Client: The target is Azurin-2 from Alcaligenes xylosoxydans xylosoxydans.

Target sequence: AQCEATVESNDAMQYNVKEIVVDKSCKQFTMHLKHVGKMAKVAMGHNLVLTKDADKQAVATDGMGAGLAQDYVKAGDTRVIAHTKVIGGGESDSVTFDVSKIAAGENYAYFCSFPGHWAMMKGTLKLGS

Starting binder: QSIEEIKRIMRREARALYEDVRRRIRRREAGEGDEEEDADVKGFTEKDLREFHEFKMRIIDNL

Here is the predicted structure of the unmutated complex.
């Protein structure tokens, strides 16, 4: 089974996929983020932040105060399962997490925590059967 | 959440970002910035910031 997924992001504040399914056979899973736009990280940066769906808004809100230097993720936020760095146009970043950190039947979300993006830039993640 | 509430949230956060980046640009231009903390704004002008902010607002408005 393939234990990785690639998500593209752009200058229109969009991801290109809306769902990631993690095969239950995977021990680890890798999310790859590409920024296919051209705009500077400071103005149109993107990341992937993985949380339980119910935690998304609070994590994003708390992340705004953490600043770009902390990838817009609050330091030590235990609700965050994994996150990439914030990247700008033309850049890529990847993050790998242990599949043991997610459970079957639970709803997870990946989203961009860059200020102003999380309400639109989001998708679902689930452990497959 | 309605589309109007989503737009309000996005605009509020975009404006907060605008003000933060503007402060960092001005601090750097005044020689008072921290080179490491403000590295992200090196070479990024207030004009650039305004243009990117206006572009982002147009995207939000057309959702």

Consultant: All structures here, and all verdicts on whether a swap helps, harms or preserves binding, are computed rather than measured.

Client: What happens in the first trial, F52A/L63Q?

Consultant: The binder's Phe52 rests on target Met39 and Ala43, and its Leu63 on Met120. The pair is predicted to be advantageous and becomes the running best. Ala52 only grazes its partners, while Gln63 stays on Met120. Binder Asp40 gains a salt bridge to target Lys41, and binder Lys56 a hydrogen bond to His117. Removing the ring may let the binder settle differently, but neither swap is isolated.

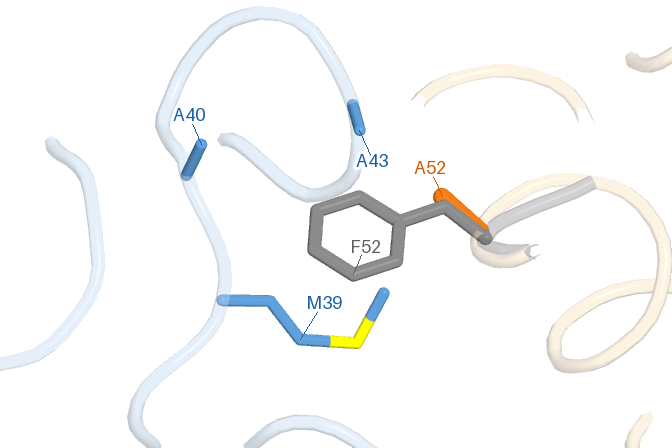
F52A beside target Met39 and Ala43, with the old side chain gray, the new one orange and target residues blue. In every panel, a dashed line is a polar contact in that particular model; a bond that most other predictions lack is treated as absent in the text.

Client: And L17R/E37D on top of that?

Consultant: Binder Leu17 lies against target Phe114 and Pro115; Glu37 has no steady partner. This variant underperforms in silico and is dropped. Arg17 keeps that packing and hydrogen-bonds to target Tyr72 and the Val42 backbone, but the salt bridge to Lys41 goes. Placing a charge on a greasy patch may cost more than those bonds repay.

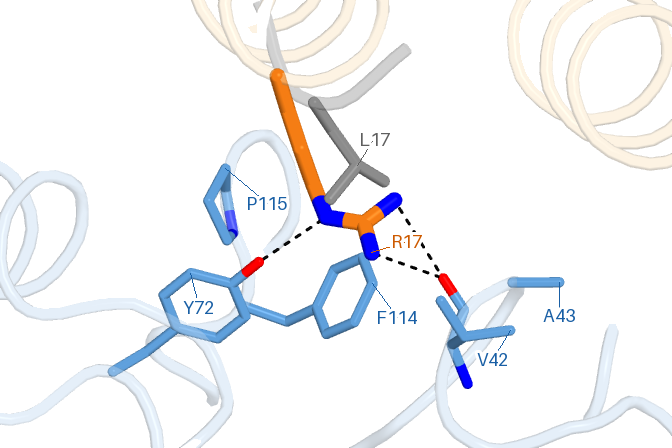
L17R with target Val42, Tyr72, Phe114 and Pro115.

Client: How does R24H/D40E/K56T fare?

Consultant: Binder Arg24 brushes target Val42 and Leu68, while Asp40 packs against both and pairs with Lys41. Binder Lys56 meets target Met13 and Met44 and hydrogen-bonds to His117 and the Ala43 backbone. The result is a predicted gain, and all three swaps join the running best. His24 has no steady contact and Thr56 only faint ones. Glu40 gives up the salt bridge but lies on target Leu68 and bonds to the Ala69 backbone. Its longer reach may help, as may removing lysine's charge from among methionines.

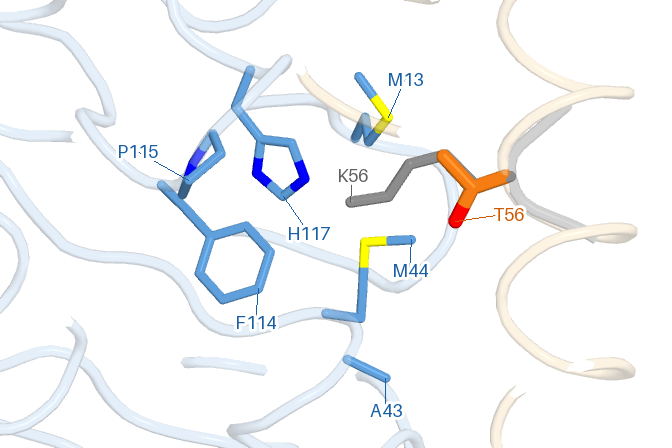
K56T near target Met13, Ala43, Met44 and His117.

Client: What about M10S/E13Y?

Consultant: In the binder's first helix, Met10 covers target Ala119 and Met120. Glu13 sits against target Met64, Pro115 and Gly116, hydrogen-bonding to Trp118 and the Gly116 backbone. The variant is predicted to bind worse. Ser10 hardly reaches the surface, and Tyr13 keeps the packing without either bond. Both losses could contribute.

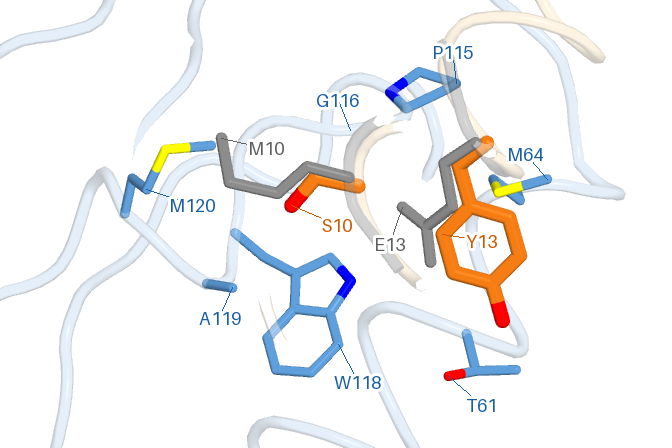
E13Y and M10S facing target Met64, Gly116, Trp118 and Met120.

Client: And E13V/V21L?

Consultant: This replaces the same hydrogen-bonding Glu13, plus binder Val21, which touches target Val42. It is a predicted loss. Leu21 still meets Val42, whereas Val13 retains only target Pro115 and Gly116. A valine side chain cannot hydrogen-bond, so the missing glutamate bonds are again a likely cause.

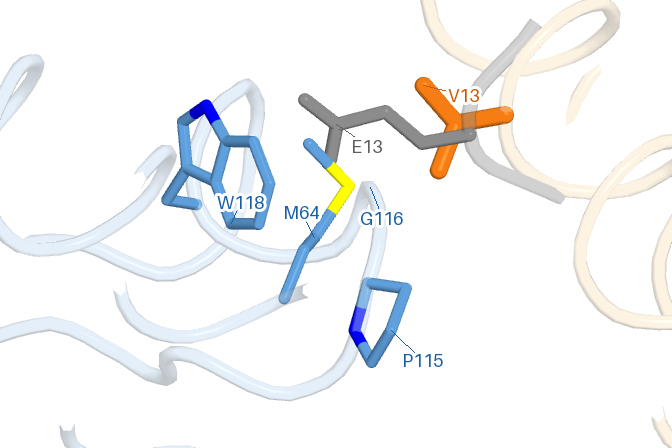
E13V with target Met64, Pro115, Gly116 and Trp118.

Client: What does I9K/E40H do?

Consultant: Binder Ile9 skims target Trp118, and Glu40, in the second helix, holds target Leu68 and Ala69. Together the swaps are predicted to be damaging. Lys9 finds a hydrogen bond to target Gln57, while His40 stays on Leu68 but loses the Ala69 bond. The new bond may be a poor substitute for the old.

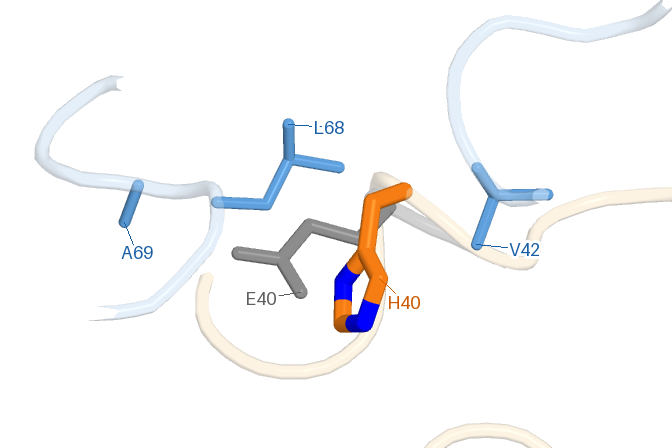
E40H beside target Val42, Leu68 and Ala69.

Client: How about L17F/A52M/I59V?

Consultant: Binder Leu17 sits on target Phe114 and Pro115. In the third helix, Ala52 grazes target Met39 and Ala43, and Ile59 nestles against Ala12, Met13 and Met120. The predicted loss is large. No reliable binding arrangement emerges, so contacts cannot explain it or single out a swap.

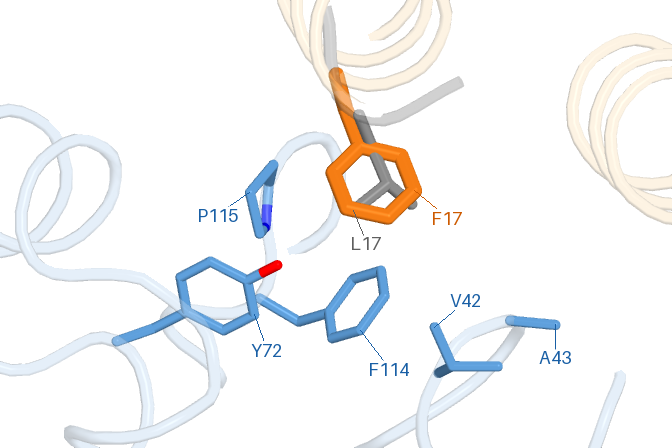
L17F with target Tyr72, Phe114 and Pro115.

Client: What comes of M10Y/V21F?

Consultant: Binder Met10 contacts target Ala119 and Met120, and Val21 contacts target Val42. The variant underperforms the running best in silico. The binder shifts: Tyr10 lies on target Gly116 and His117, Phe21 scarcely meets Val42, and binder Glu40, Phe55 and Ile59 lose their packing against target Leu68, Asp11 and Met120, respectively. The rings may unseat those contacts, despite new ones along the first helix.

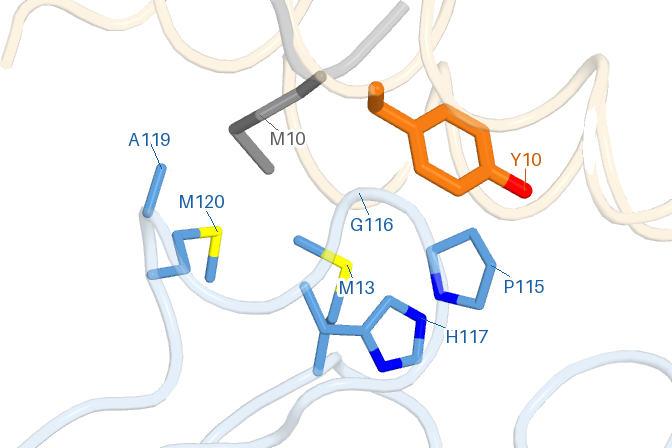
M10Y near target Gly116, His117, Ala119 and Met120.

Client: And L17V/V21Y/I59R?

Consultant: All three replace hydrophobic binder contacts: Leu17 on target Phe114 and Pro115, Val21 on Val42, and Ile59 on Ala12, Met13 and Met120. This design is predicted to bind far worse. Val17 and Tyr21 keep the same partners, and Arg59 bonds to the Ala12 backbone while lying on both methionines. Binder Glu13, Glu40 and Phe55 each lose a contact, though the third helix gains others. Charge against methionines and a disturbed fit are plausible causes.

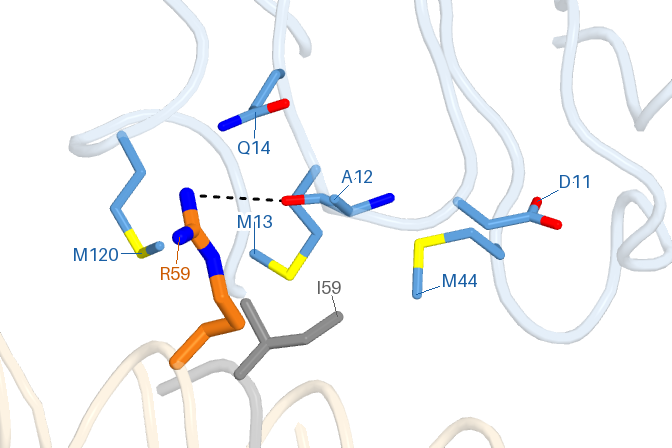
I59R beside target Ala12, Met13 and Met120.

Client: What is the verdict on V21S/Q63M?

Consultant: Binder Val21 leans on target Val42, and the terminal Gln63 on target Met120. The predictions show a loss. Met63 preserves its contact, but Ser21 makes only a glancing one, which suggests that a small polar residue covers Val42 poorly.

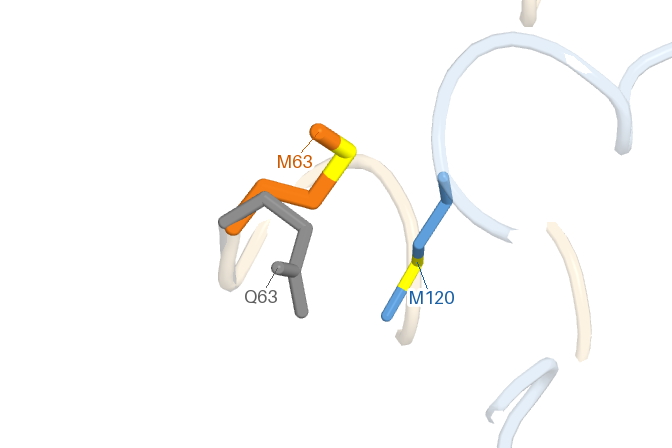
Q63M next to target Met120.

Client: How does L17F/E40H/F44H compare?

Consultant: Besides Leu17 on target Phe114 and Pro115, and Glu40 on Leu68 and Ala69, this changes the binder's loop residue Phe44, which covers target Ala40, Val42 and Ala43. It is predicted to be severely damaging. Phe17 adds target Val42 and Tyr72, but His40 lacks the Ala69 bond and His44 keeps only Val42. Binder Val21 also leaves Val42, and Glu13 leaves Pro115. Crowding around Val42 and thinner coverage of the alanines may both matter.

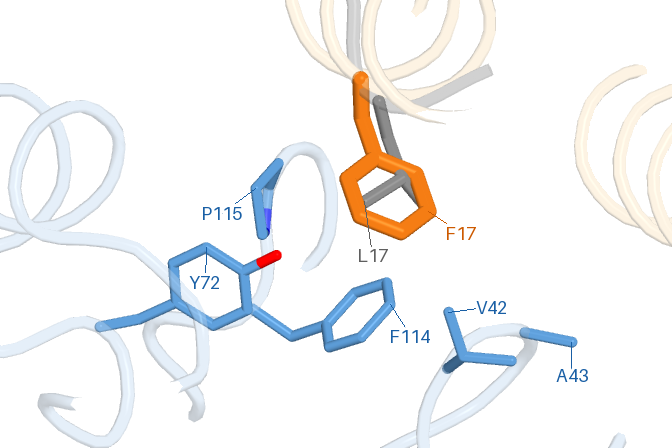
L17F among target Val42, Tyr72, Phe114 and Pro115.

Client: What about R50K/Q63L?

Consultant: Binder Arg50 has no lasting target contact, and Gln63 touches target Met120. The pair is predicted to be tolerated, scoring about level, so the running best stands. Lys50 has no steady partner either, and Leu63 meets Met120. Since restoring leucine seems to matter little, F52A may have driven the first trial's gain, though that evidence is indirect.

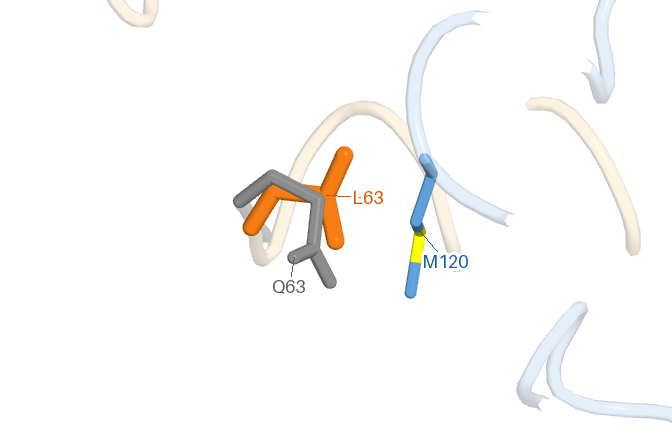
Q63L next to target Met120.

Client: And M10W/L17H?

Consultant: Binder Met10 rests on target Ala119 and Met120, and Leu17 on Phe114 and Pro115. Predicted binding is essentially unchanged, and the swaps are not carried forward. Both new residues keep those partners. Trp10 adds target Met13 and Gly116, bonding to the latter's backbone, and His17 bonds to target Tyr72 and the Val42 backbone. Each swap may be neutral, or one may offset the other.

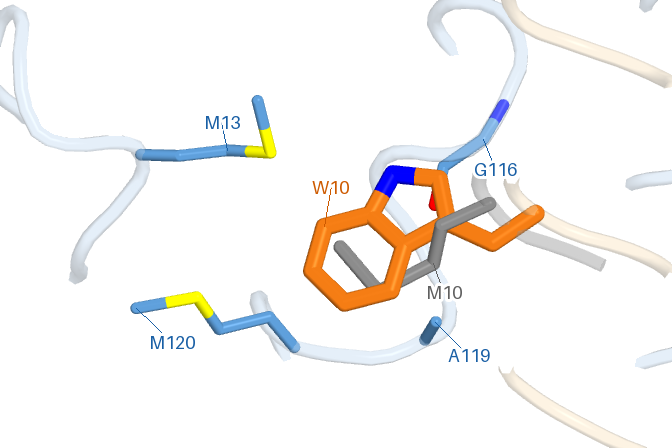
M10W with target Met13, Gly116, Ala119 and Met120.

Client: What happens with E40K/I59N?

Consultant: Binder Glu40 engages target Leu68 and Ala69, while Ile59 spans Ala12, Met13 and Met120. In silico, the variant underperforms. Lys40 merely brushes target Val42, and Asn59 keeps the methionines but loses Ala12. The likely costs are the lost backbone bond and a polar amide on a nonpolar surface.

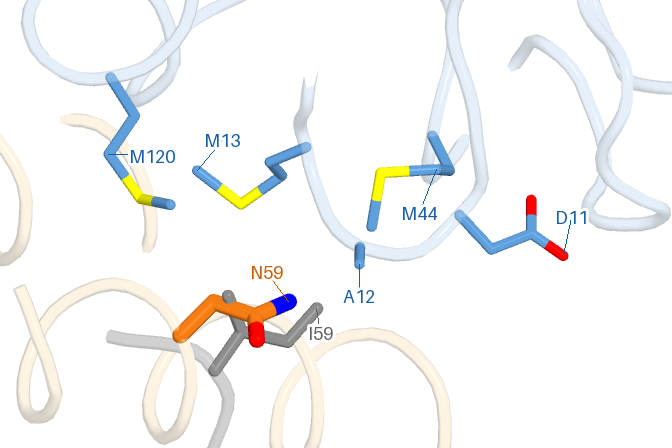
I59N near target Ala12, Met13 and Met120.

Client: How does M10Y/E40Y/F44M turn out?

Consultant: It alters three separate binder footholds: Met10 on target Ala119 and Met120, Glu40 on Leu68 and Ala69, and Phe44 on Ala40, Val42 and Ala43. A large predicted loss follows. The binder cannot be placed with confidence, so the structural cause stays unknown.

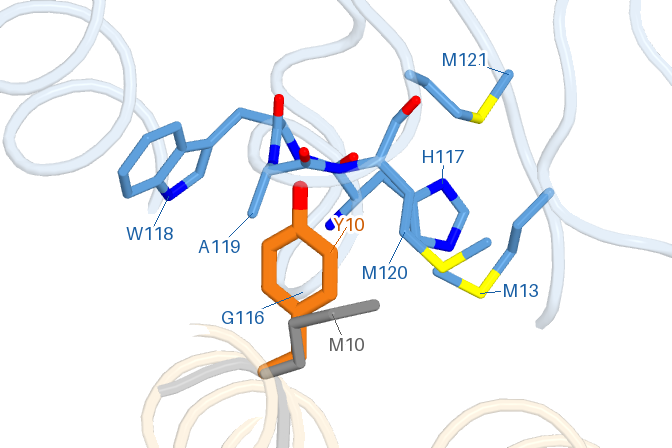
M10Y, with the variant laid onto the earlier design's pose, near target Gly116, Ala119 and Met120.

Client: What of L17N/D20E/E37D?

Consultant: Of these binder residues, only Leu17 has steady partners, target Phe114 and Pro115. The trio is predicted to be damaging. Asn17 keeps both and bonds to target Tyr72 and the Val42 backbone, while binder Glu40 slips off Leu68. Glu20 and Asp37 make no steady contact. Arginine, histidine and asparagine all form these bonds without a predicted gain for their designs, so the bonds may not outweigh the cost of shedding water.

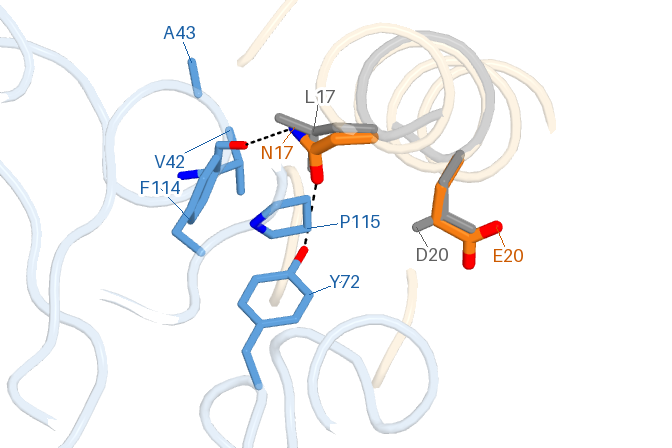
L17N and D20E with target Val42, Tyr72, Phe114 and Pro115.

Client: And V21I/E40H/T56S?

Consultant: Binder Val21 meets target Val42, Glu40 holds Leu68 and Ala69, and Thr56 lightly touches Met13, Ala43 and Met44. This variant underperforms by a wide margin in silico. Ile21 and Ser56 mirror their predecessors' contacts, and His40 again lacks the Ala69 bond. That probably contributes, but the contacts do not account for the size of the drop.

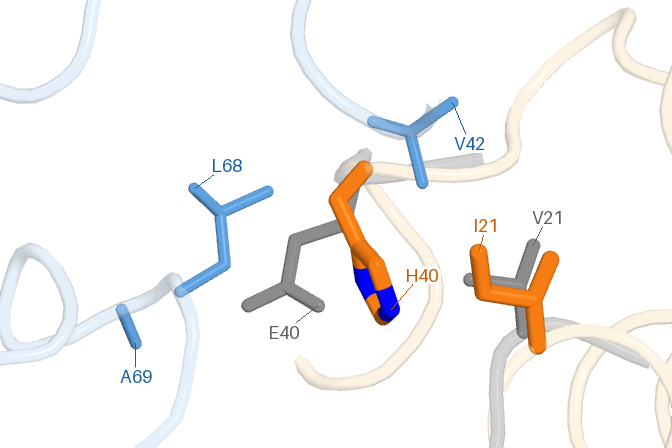
E40H and V21I beside target Val42, Leu68 and Ala69.

Client: What does M10D/L17S/E36V give?

Consultant: Binder Met10 covers target Ala119 and Met120, Leu17 covers Phe114 and Pro115, and Glu36 rests on Ala69. The design is predicted to bind worse. Asp10 touches only target Gly116, Ser17 only Pro115, and Val36 hardly reaches Ala69. The shorter side chains probably leave too much hydrophobic surface uncovered.

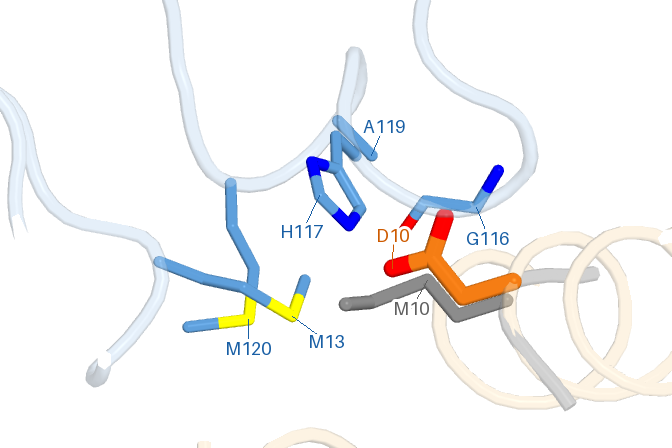
M10D near target Gly116, Ala119 and Met120.

Client: Which design is best overall?

Consultant: The running best from the third trial, carrying R24H/D40E/F52A/K56T/L63Q. It is predicted to bind far better than the start, with a confidently modelled interface.

Final sequence: QSIEEIKRIMRREARALYEDVRRHIRRREAGEGDEEEDAEVKGFTEKDLREAHEFTMRIIDNQ

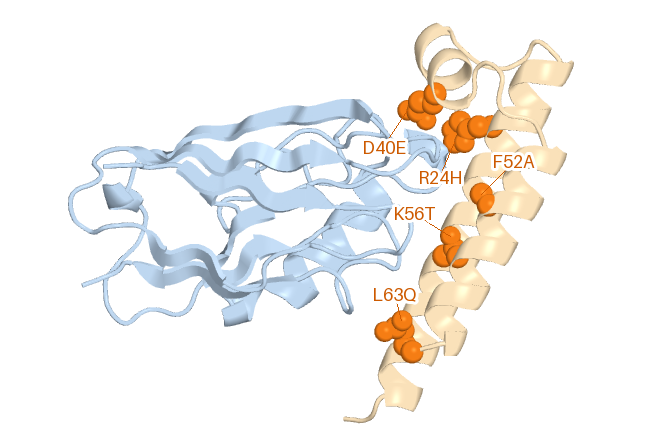
The whole final complex, with the target pale blue, the binder pale orange and side chains that differ from the start as orange spheres.

Client: So what does this target want from a binder?

Consultant: The predictions favor hydrophobic coverage of its loops: binder Met10 on target Ala119 and Met120, Leu17 on Phe114 and Pro115, Val21 on Val42, Phe44 on Ala40, Val42 and Ala43, Phe55 on Asp11 and Met39, and Ile59 on Ala12, Met13 and Met120. They also favor two hydrogen-bonding binder glutamates, Glu13 for target Gly116 and Trp118, and Glu40 for Ala69. Small residues suit binder positions 52 and 56, position 63 accepts glutamine or leucine, and Trp10 with His17 is tolerated as a pair.

They disfavor replacing either glutamate, putting charged or small polar residues at binder positions 10, 17, 21 or 59, and adding bulk at 21. Designs with Phe17 or without Phe44 show large predicted losses. Because the swaps come in groups, these preferences are inferences, and extra hydrogen bonds alone do not ensure a predicted gain.